Designing an antibody Fv against a muconolactone isomerase domain-containing protein

A glutamate near the end of a helix, just ahead of a pair of glycines, marks the site that this antibody Fv faces on its target, a muconolactone isomerase domain-containing protein. All structures and binding effects here are computed predictions, not experimental findings.

Target sequence: MKVFAVGSITNPPTPEQQQRIMPKEVPHTLQLYLDGKIEQFWFRQDRPGVMFLMDVESVDAARAEVGALPLTEGGFMTFDLIPVGPLAPLGRLIQKG

Starting Fv: VH: QVQLQESGPGLVKPSETLSLTCTVSGFPVTSRVLHWVRQAPGKGLEWLGVIWPDGDTFYNTPFTSRLTISVDTSKNQFSLKLSSVTAADTAVYYCARSHSTPFDHWGQGTLVTVSS VL: EIVLTQSPDFQSVTPKEKVTITCRASQSVGSNLHWYQQKPDQSPKLLIKHASELVSGIPSRFSGSGSGTDFTLTINSLEAEDAATYYCQQMNFDSWTFGQGTKLEIK

Predicted complex (target, then binder):
């Protein structure tokens, strides 16, 4: 199933903390991408944070994966999870005669 | 199912090193952030330190010179060594796992007594 | 370093009363504050995470509130099995520290 994971920096790391945590964060995030659990990722332009399009078994699986990310485990980032599916009206537009 | 279990000697002599092992099951020891916590008899919980999946460690300030936390991936274990112990180190020692900051799983605890 | 101070240290309460326990942080922890219950000879049990989120399986008589530096655990209509020691706990990447504890006794 598809889930948008909307990440916000809610407690910014100090520069020293950032030096220690980013070497943990980047490989973990990239591994989720290589495993196919993150299909796309972006930096947010409205505030500090990220957005992931995830492909996982369930919302609980998405929560477990983003909860294990170092920035989340460190208390710096929180995620809102939005499960999504195809727009149902699109199928009706294809059948329009 | 997720389980953590402490093991080690229940009695340690003053000035020696306290060694404990936490055996984890239901997840790889390198996949989560893992902690040691202790509780002296009749006292509150005291966080000792943490080991991150990449092996990075942080210790509570009073313990930085005496505490070592390490992992053994082949046995799916992580361990605590506390050097130069005194009677003040007598406590129940817990291992715990965090997930999104709080501790979601704890071991049963093991009492370690420091006595001559 | 962040110090958590709980109040009160002890409270003797009658069943069915409302009980309030406070936790004050020496500096802001945002919502990274959690509450645990510990009964004698048992491991601590997580009750409330992220200041106000009730953990699945915990009775609805427990609730949490607050953000920043001032936090509250509330037990509505206290039951006898709620006799325990309660701890708040914060985290900051390199430290997971606890308050000193609040012991509740029934009758």
């Amino acid at each position: 199933m598809k889930v948008f994971a909307v990440g916000s920096i809610t407690n910014p790391p100090t520069p020293e903390q950032q030096q220690r945590i980013m070497p943990k964060e980047v490989p973990h995030t990239l591994q989720l991408y290589l495993d196919g659990k993150i299909e796309q990722f972006w930096f947010r332009q409205d505030r500090p944070g990220v957005m992931f399009l995830m492909d996982v078994e369930s919302v609980d699986a998405a929560r477990a994966e983003v909860g294990a990310l170092p920035l989340t485990e460190g208390g710096f980032m929180t995620f809102d999870l939005i499960p999504v599916g195809p727009l149902a009206p699109l199928g009706r537009l294809i059948q329009k005669g | 199912q997720v389980q953590l279990q402490e093991s080690g000697p229940g009695l340690v002599k003053p000035s020696e090193t306290l060694s404990l092992t936490c055996t984890v099951s239901g997840f790889p020891v390198t996949s989560r952030v893992l902690h040691w916590v202790r509780q002296a008899p009749g006292k509150g919980l005291e966080w000792l330190g943490v080991i991150w999946p990449d092996g990075d460690t942080f210790y509570n300030t009073p313990f930085t010179s005496r505490l070592t936390i390490s992992v053994d991936t082949s046995k799916n274990q992580f361990s605590l060594k506390l050097s130069s112990v005194t009677a003040a180190d007598t406590a129940v020692y817990y291992c715990a796992r965090s997930h999104s900051t709080p501790f979601d799983h704890w071991g049963q605890g093991t009492l370690v007594t420091v006595s001559s | 370093e962040i110090v958590l101070t709980q109040s009160p240290d002890f409270q003797s309460v009658t069943p069915k009363e409302k009980v309030t326990i406070t936790c004050r942080a020496s500096q802001s922890v945002g919502s990274n504050l959690h509450w645990y219950q510990q009964k004698p000879d048992q491991s601590p049990k997580l009750l409330i995470k992220h200041a106000s989120e009730l953990v699945s399986g915990i009775p609805s008589r427990f609730s949490g509130s607050g953000s920043g530096t001032d936090f509250t655990l509330t037990i509505n209509s206290l039951e006898a099995e709620d006799a325990a020691t309660y701890y708040c706990q914060q985290m900051n990447f390199d430290s997971w520290t606890f308050g000193q504890g609040t012991k509740l006794e029934i009758k």

Numbering runs sequentially along each chain, and residues without a heavy-chain or light-chain label belong to the target. The glutamate is E73, followed by G74, G75 and F76 as the helix gives way to a loop. Nearby lie the small residues A64, G67 and A68 and a helical stretch bearing the positively charged R20 and K24. Each variant is made from and compared with the working design, the best so far, which is initially the starting Fv.

1. Light-chain F93S removes a CDR-L3 ring that rests against Q17, R20, I21, G74 and F76, at a position whose backbone hydrogen-bonds to that of G74. Predicted binding is essentially unchanged, and the mutation is not kept. Serine still touches F76 and forms a hydrogen bond to Q17, which may offset some of the lost contact.

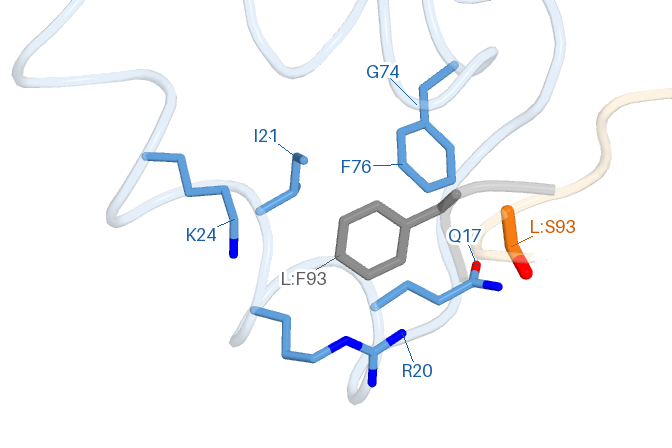
Light-chain F93S, with the old side chain gray, the new one orange, and target Q17, R20, I21, G74 and F76 blue. The close-ups each come from a single predicted structure, whose polar contacts are dashed; only those that persist from model to model count as bonds in the text.

2. Heavy-chain H99N and S100D alter CDR-H3, where the histidine lies against A64 and G67 and the serine backbone hydrogen-bonds to E73. The pair is predicted to improve binding and enters the working design. Asparagine bonds to the A64 backbone and, through its own backbone, to E73. Aspartate touches T72 and pairs backbone to backbone with G67. A closer polar fit to the helix is the likely gain, though the shares of the two mutations are unresolved.

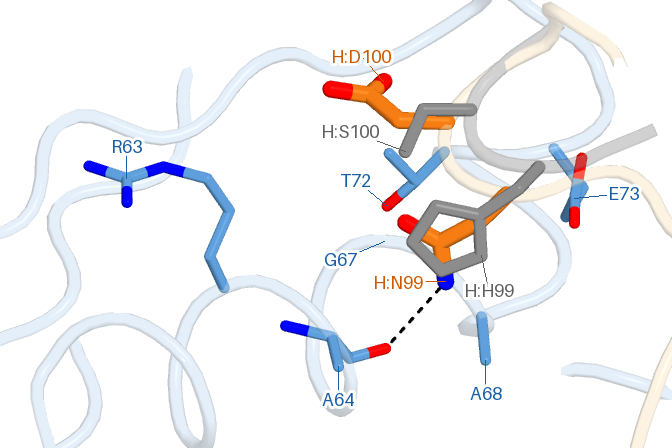
Heavy-chain H99N and S100D with target A64, G67, T72 and E73.

3. Light-chain V29L changes a CDR-L1 residue with no lasting target contact, while light-chain M91Q replaces a CDR-L3 methionine that touches G74. This variant is predicted to bind better and becomes the working design. Leucine also stays off the target, but glutamine hydrogen-bonds to the backbone of E73 and G74. Glycine leaves the main chain accessible, which probably suits an amide partner.

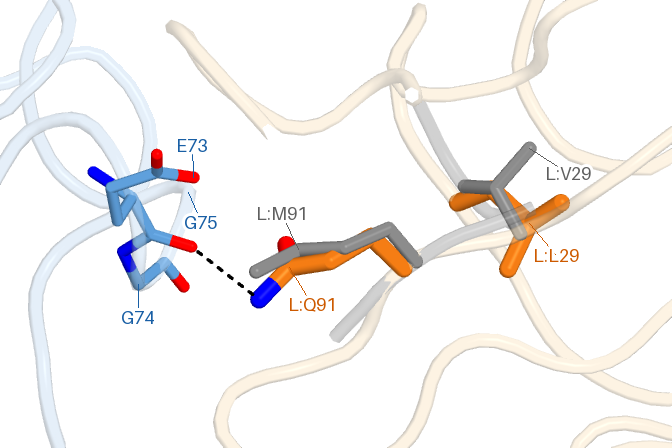
Light-chain V29L and M91Q with target E73, G74 and G75.

4. Heavy-chain F58L and light-chain F93H replace phenylalanines that both touch R20, the latter also meeting Q17, I21 and F76. Predicted binding is sharply reduced, and neither is kept. The Fv has no reliable modelled placement, so lost aromatic packing is only a possible cause.

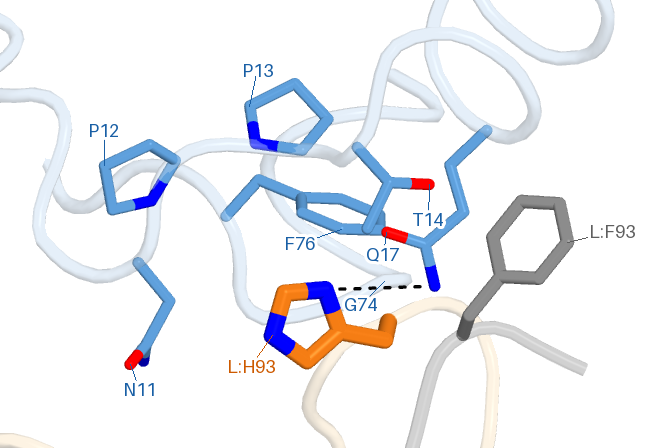
Light-chain F93H with target residues including T14, Q17, G74 and F76.

5. Light-chain Q91M returns methionine in place of the glutamine bonded to the E73 and G74 backbone. The reversal is predicted to weaken binding greatly, so glutamine stays. Methionine touches both residues but cannot supply those hydrogen bonds. Because light-chain L29 is still present, this points to glutamine as the useful mutation in variant 3.

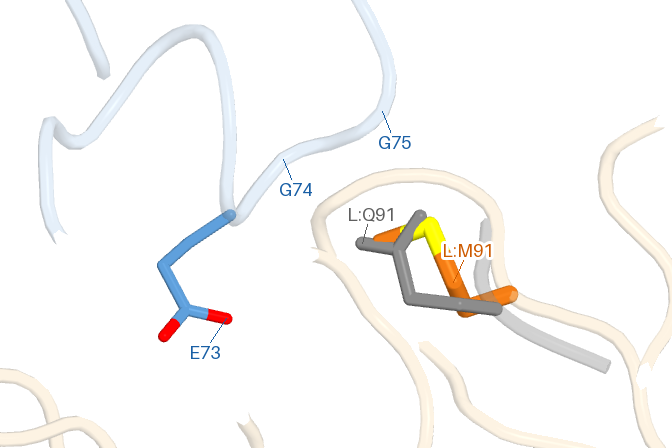
Light-chain Q91M beside target E73, G74 and G75.

6. Heavy-chain N99D turns the amide that bonds to the A64 backbone and touches G67 into a carboxylate. The variant is predicted to bind far worse and is set aside. Aspartate retains only the backbone bond to E73. Although similar in shape, its side chain cannot donate a hydrogen bond to a carbonyl, and its charge may be unwelcome near the glutamate.

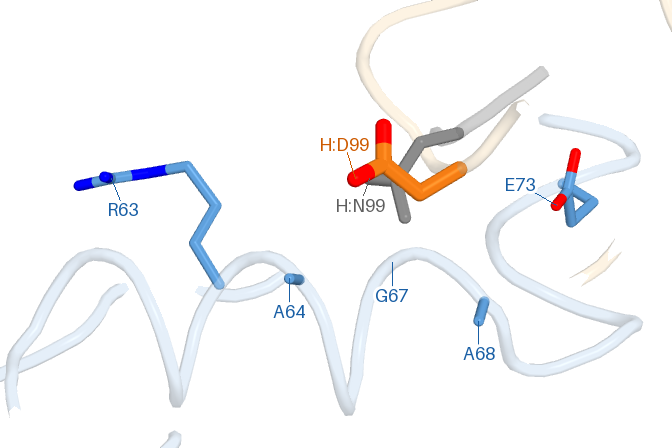
Heavy-chain N99D with target A64, G67, A68 and E73.

7. Heavy-chain S98Y and T101H enlarge CDR-H3 residues around E73: the serine hydrogen-bonds to it, and the threonine offers packing and a backbone bond. Together they are predicted to impair binding severely and are dropped. Tyrosine only grazes E73, histidine has no stable contact, and light-chain Q91 loses hold of G74. The rings seem too bulky for the close fit around the glutamate.

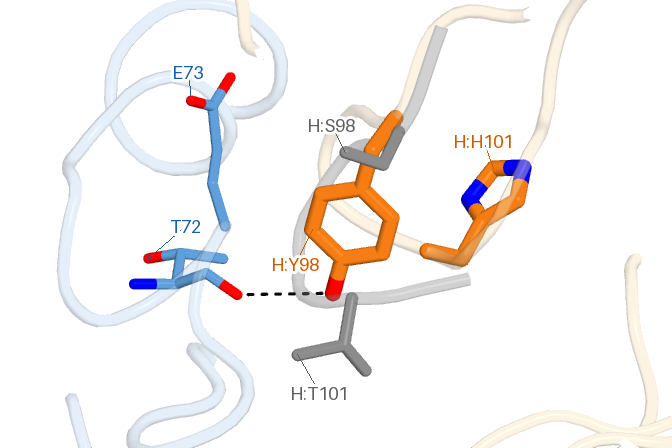
Heavy-chain S98Y and T101H near target T72 and E73, with the old binder laid onto the new pose.

8. Heavy-chain D54Y and D56W put aromatics in place of CDR-H2 aspartates that form salt bridges to K24 and, from position 56, to R20. Predicted binding falls steeply, and the aspartates stay. No dependable arrangement of the complex emerges, but losing negative charge opposite this basic patch is a plausible cause.

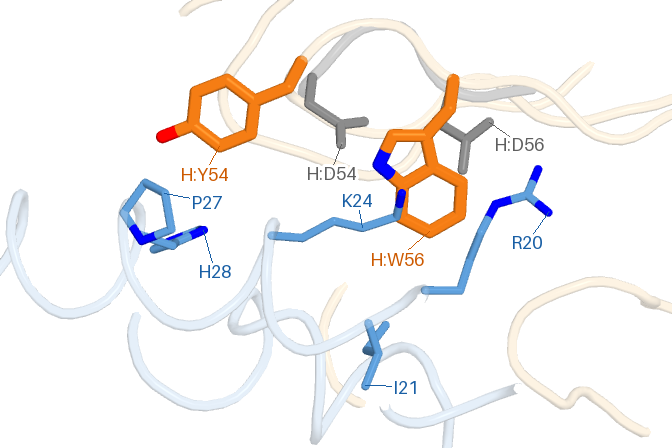
Heavy-chain D54Y and D56W laid onto the earlier design's pose, with target R20, I21, K24 and H28.

9. Heavy-chain S98I exchanges the hydroxyl that bonds to E73 for a branched hydrocarbon. It is predicted to weaken binding and is not retained. Isoleucine makes no persistent contact, and heavy-chain D100 lets go of G67 and T72. E73 gains a salt bridge with heavy-chain R32, but this apparently cannot replace the small polar partner in CDR-H3.

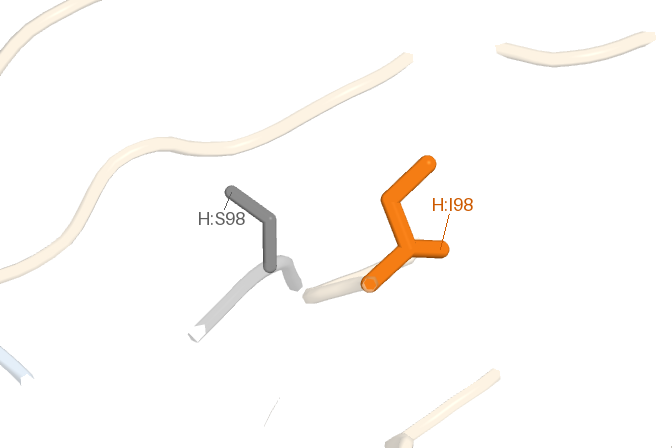
Heavy-chain S98I, with the old binder laid onto the new pose and no target residue close enough to draw.

10. Heavy-chain S31Y changes a CDR-H1 serine that brushes H28 and A68, and heavy-chain D100S reverts the aspartate that engages G67 and T72. The variant is predicted to bind much worse, leaving the working design as it is. Tyrosine finds no regular partner, while the serine backbone bonds to E73 instead of G67. The contacts suggest that the loss lies at position 100, although this pair alone cannot establish that.

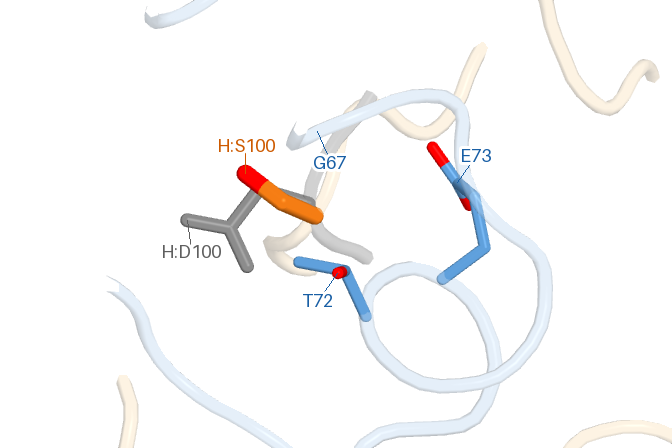
Heavy-chain D100S with target G67, T72 and E73.

11. Heavy-chain D56G removes the salt bridges from that position to R20 and K24, and light-chain F93N removes the ring against Q17, R20, I21 and F76. Predicted binding is greatly reduced, and both are discarded. The modelled complex is too uncertain to read contacts from. Stripping both charge and packing from around R20 may be responsible.

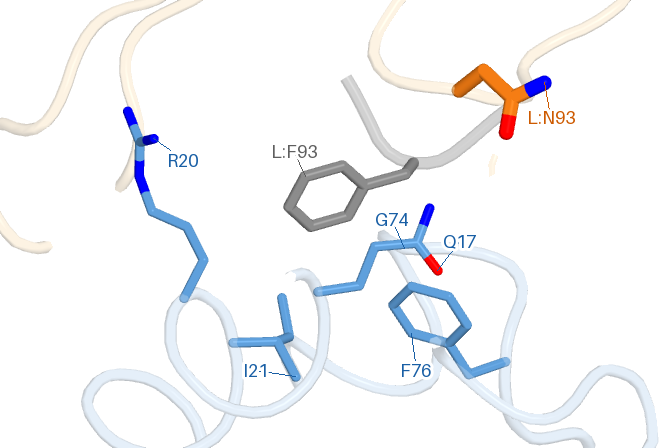
Light-chain F93N laid onto the earlier design's pose, with target Q17, R20, I21 and F76.

12. Heavy-chain R32Y and V33H replace CDR-H1 residues that rest on A68 and E73, respectively. They are predicted to impair binding and are not carried forward. Histidine hydrogen-bonds to E73 and the A68 backbone, while tyrosine just reaches A64. The Fv shifts, however, and heavy-chain W52 leaves I21 and E73, so the new bonds probably come at the expense of the wider fit.

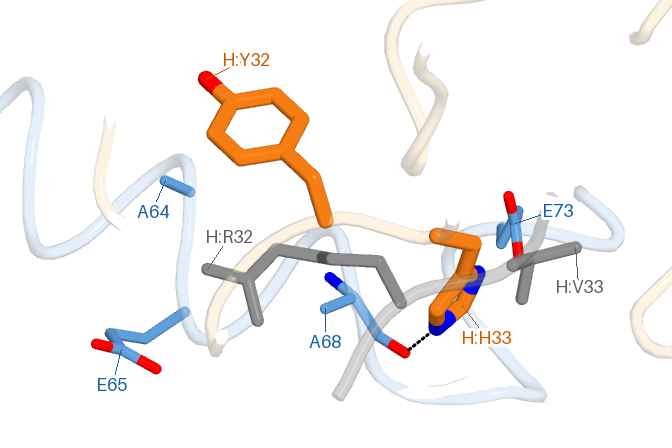
Heavy-chain R32Y and V33H with target A64, E65, A68 and E73.

13. Heavy-chain P102K replaces a CDR-H3 proline that has no lasting contact with the target. The mutation is predicted to strengthen binding and joins the working design. Lysine makes no lasting contact either, and light-chain K49 now sits near the like-charged R63, so the contacts do not explain the gain. Removing proline may let the loop settle more comfortably.

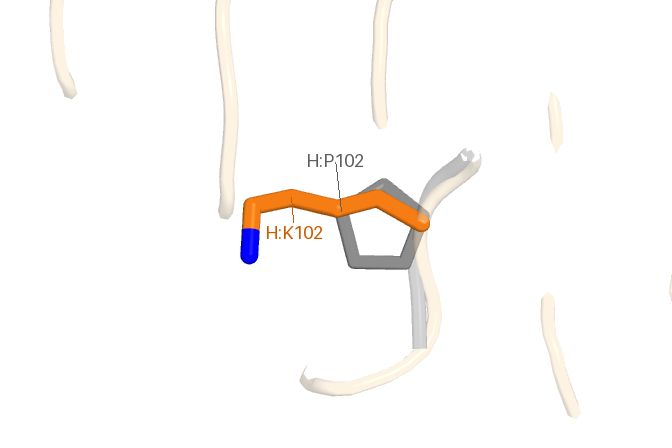
Heavy-chain P102K, with no target residue close enough to draw.

14. Heavy-chain N99F replaces the asparagine bonded to A64 and E73, and light-chain F93I replaces the phenylalanine that touches Q17, R20 and F76. This variant is predicted to bind far worse and is set aside. The new phenylalanine lies on A64, G67 and A68, and isoleucine covers much the same surface as the old ring. Both positions lose their hydrogen bonds, including the light-chain backbone link to G74, which suggests that packing alone is a poor substitute.

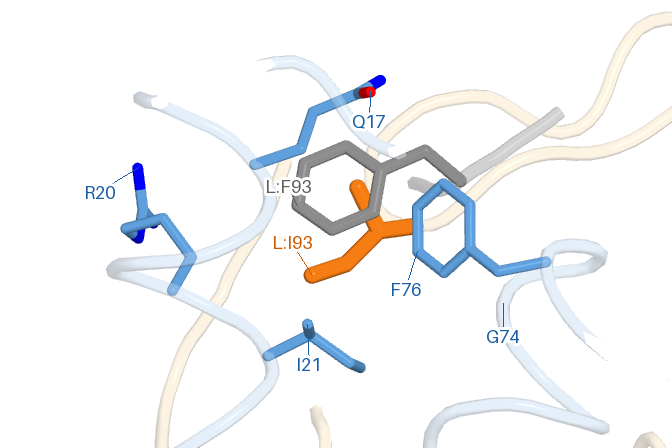
Light-chain F93I with target Q17, R20, I21, G74 and F76.

15. Heavy-chain W52Q removes a CDR-H2 tryptophan spanning I21, K24, P70 and E73, while light-chain F93Q removes the ring beside Q17, R20 and F76. The pair is predicted to weaken binding greatly and is dropped. The heavy-chain glutamine bonds to K24, the light-chain one merely skims Q17, and heavy-chain D56 and F58 lose R20. Flexible polar side chains probably cannot replace so much aromatic surface at once.

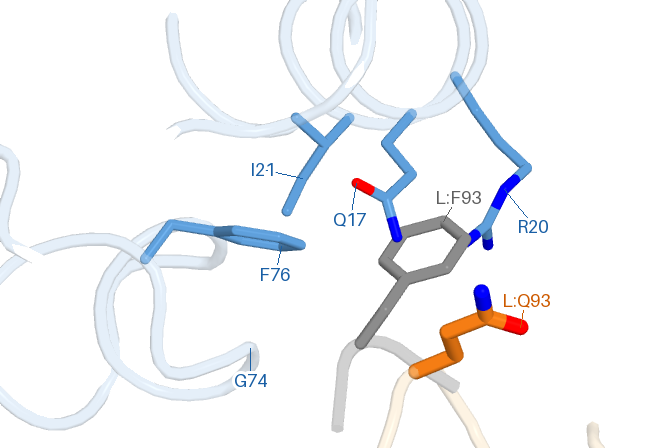
Light-chain F93Q with target Q17, R20, I21, G74 and F76.

16. Heavy-chain S98Y replaces the serine bonded to E73, and light-chain Q91T shortens the residue bonded to the backbone from E73 to G75. Predicted binding is much reduced, so neither is adopted. Tyrosine lies against E73 and bonds to its backbone, but threonine scarcely reaches it, and heavy-chain W52 loses I21, P70 and E73. Excess bulk at one position and insufficient reach at the other may both contribute.

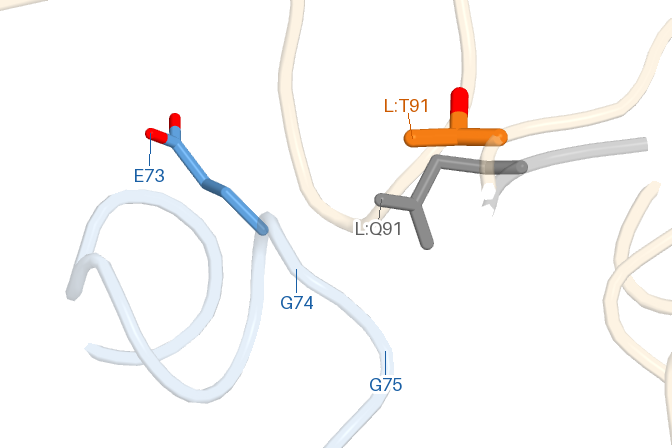
Light-chain Q91T with target E73, G74 and G75.

17. Heavy-chain S31Y, on its own, replaces the serine that lightly touches H28. Predicted binding is about the same, and serine stays. Tyrosine forms a hydrogen bond to target D35, apparently of little value at the rim of the site. This tolerance points to heavy-chain D100S as the main liability in variant 10, although the working design has since gained heavy-chain P102K.

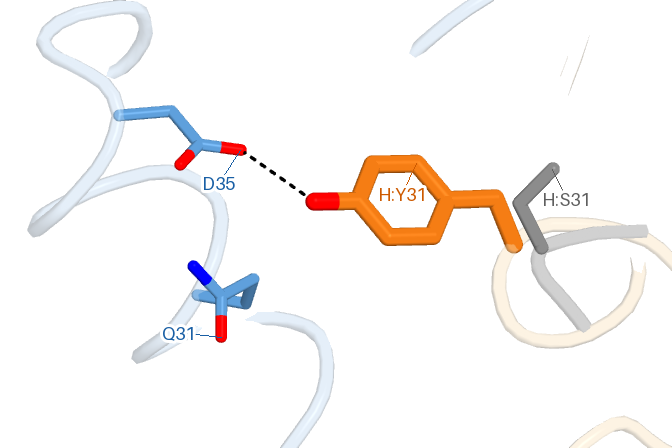
Heavy-chain S31Y with target Q31 and D35.

The best design overall is variant 13, which carries heavy-chain H99N, S100D and P102K with light-chain V29L and M91Q. It is predicted to bind far better than the starting Fv, and its interface is modelled with confidence.

Final Fv: VH: QVQLQESGPGLVKPSETLSLTCTVSGFPVTSRVLHWVRQAPGKGLEWLGVIWPDGDTFYNTPFTSRLTISVDTSKNQFSLKLSSVTAADTAVYYCARSNDTKFDHWGQGTLVTVSS VL: EIVLTQSPDFQSVTPKEKVTITCRASQSLGSNLHWYQQKPDQSPKLLIKHASELVSGIPSRFSGSGSGTDFTLTINSLEAEDAATYYCQQQNFDSWTFGQGTKLEIK

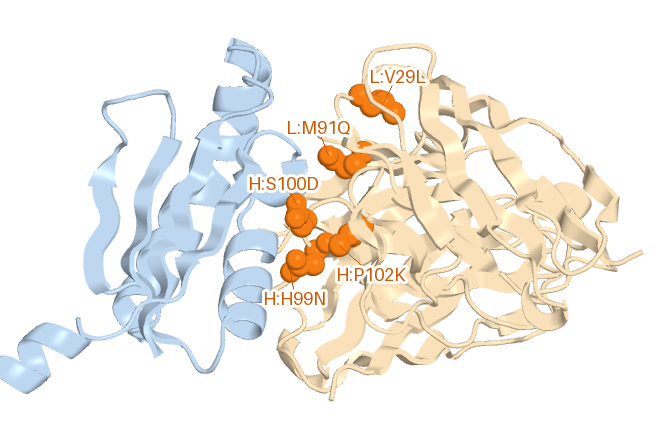
The whole final complex, with the target pale blue, the binder pale orange, and side chains that differ from the start as orange spheres.

The predictions favor a binder that surrounds E73 with compact residues and hydrogen-bonds to the exposed backbone nearby. Single mutations give the clearest support to a long amide at light-chain Q91, a neutral amide at heavy-chain N99 and a small hydroxyl at heavy-chain S98. Heavy-chain D100 appears to help seat the same loop against G67 and T72. Lysine is preferred to proline at heavy-chain position 102, for reasons that remain unclear.

Around R20, I21 and K24, the predictions favor keeping the acidic heavy-chain D54 and D56 and the aromatic heavy-chain W52 and F58, though this evidence comes only from paired mutations. Light-chain F93 tolerates serine in the starting Fv, yet every pair that replaces it is predicted to bind far worse, so phenylalanine is the cautious choice. The changes to avoid are bulky side chains crowding E73, negative charge at heavy-chain position 99, loss of the acids facing R20 and K24, and hydrophobic packing in place of hydrogen bonds to the target's backbone.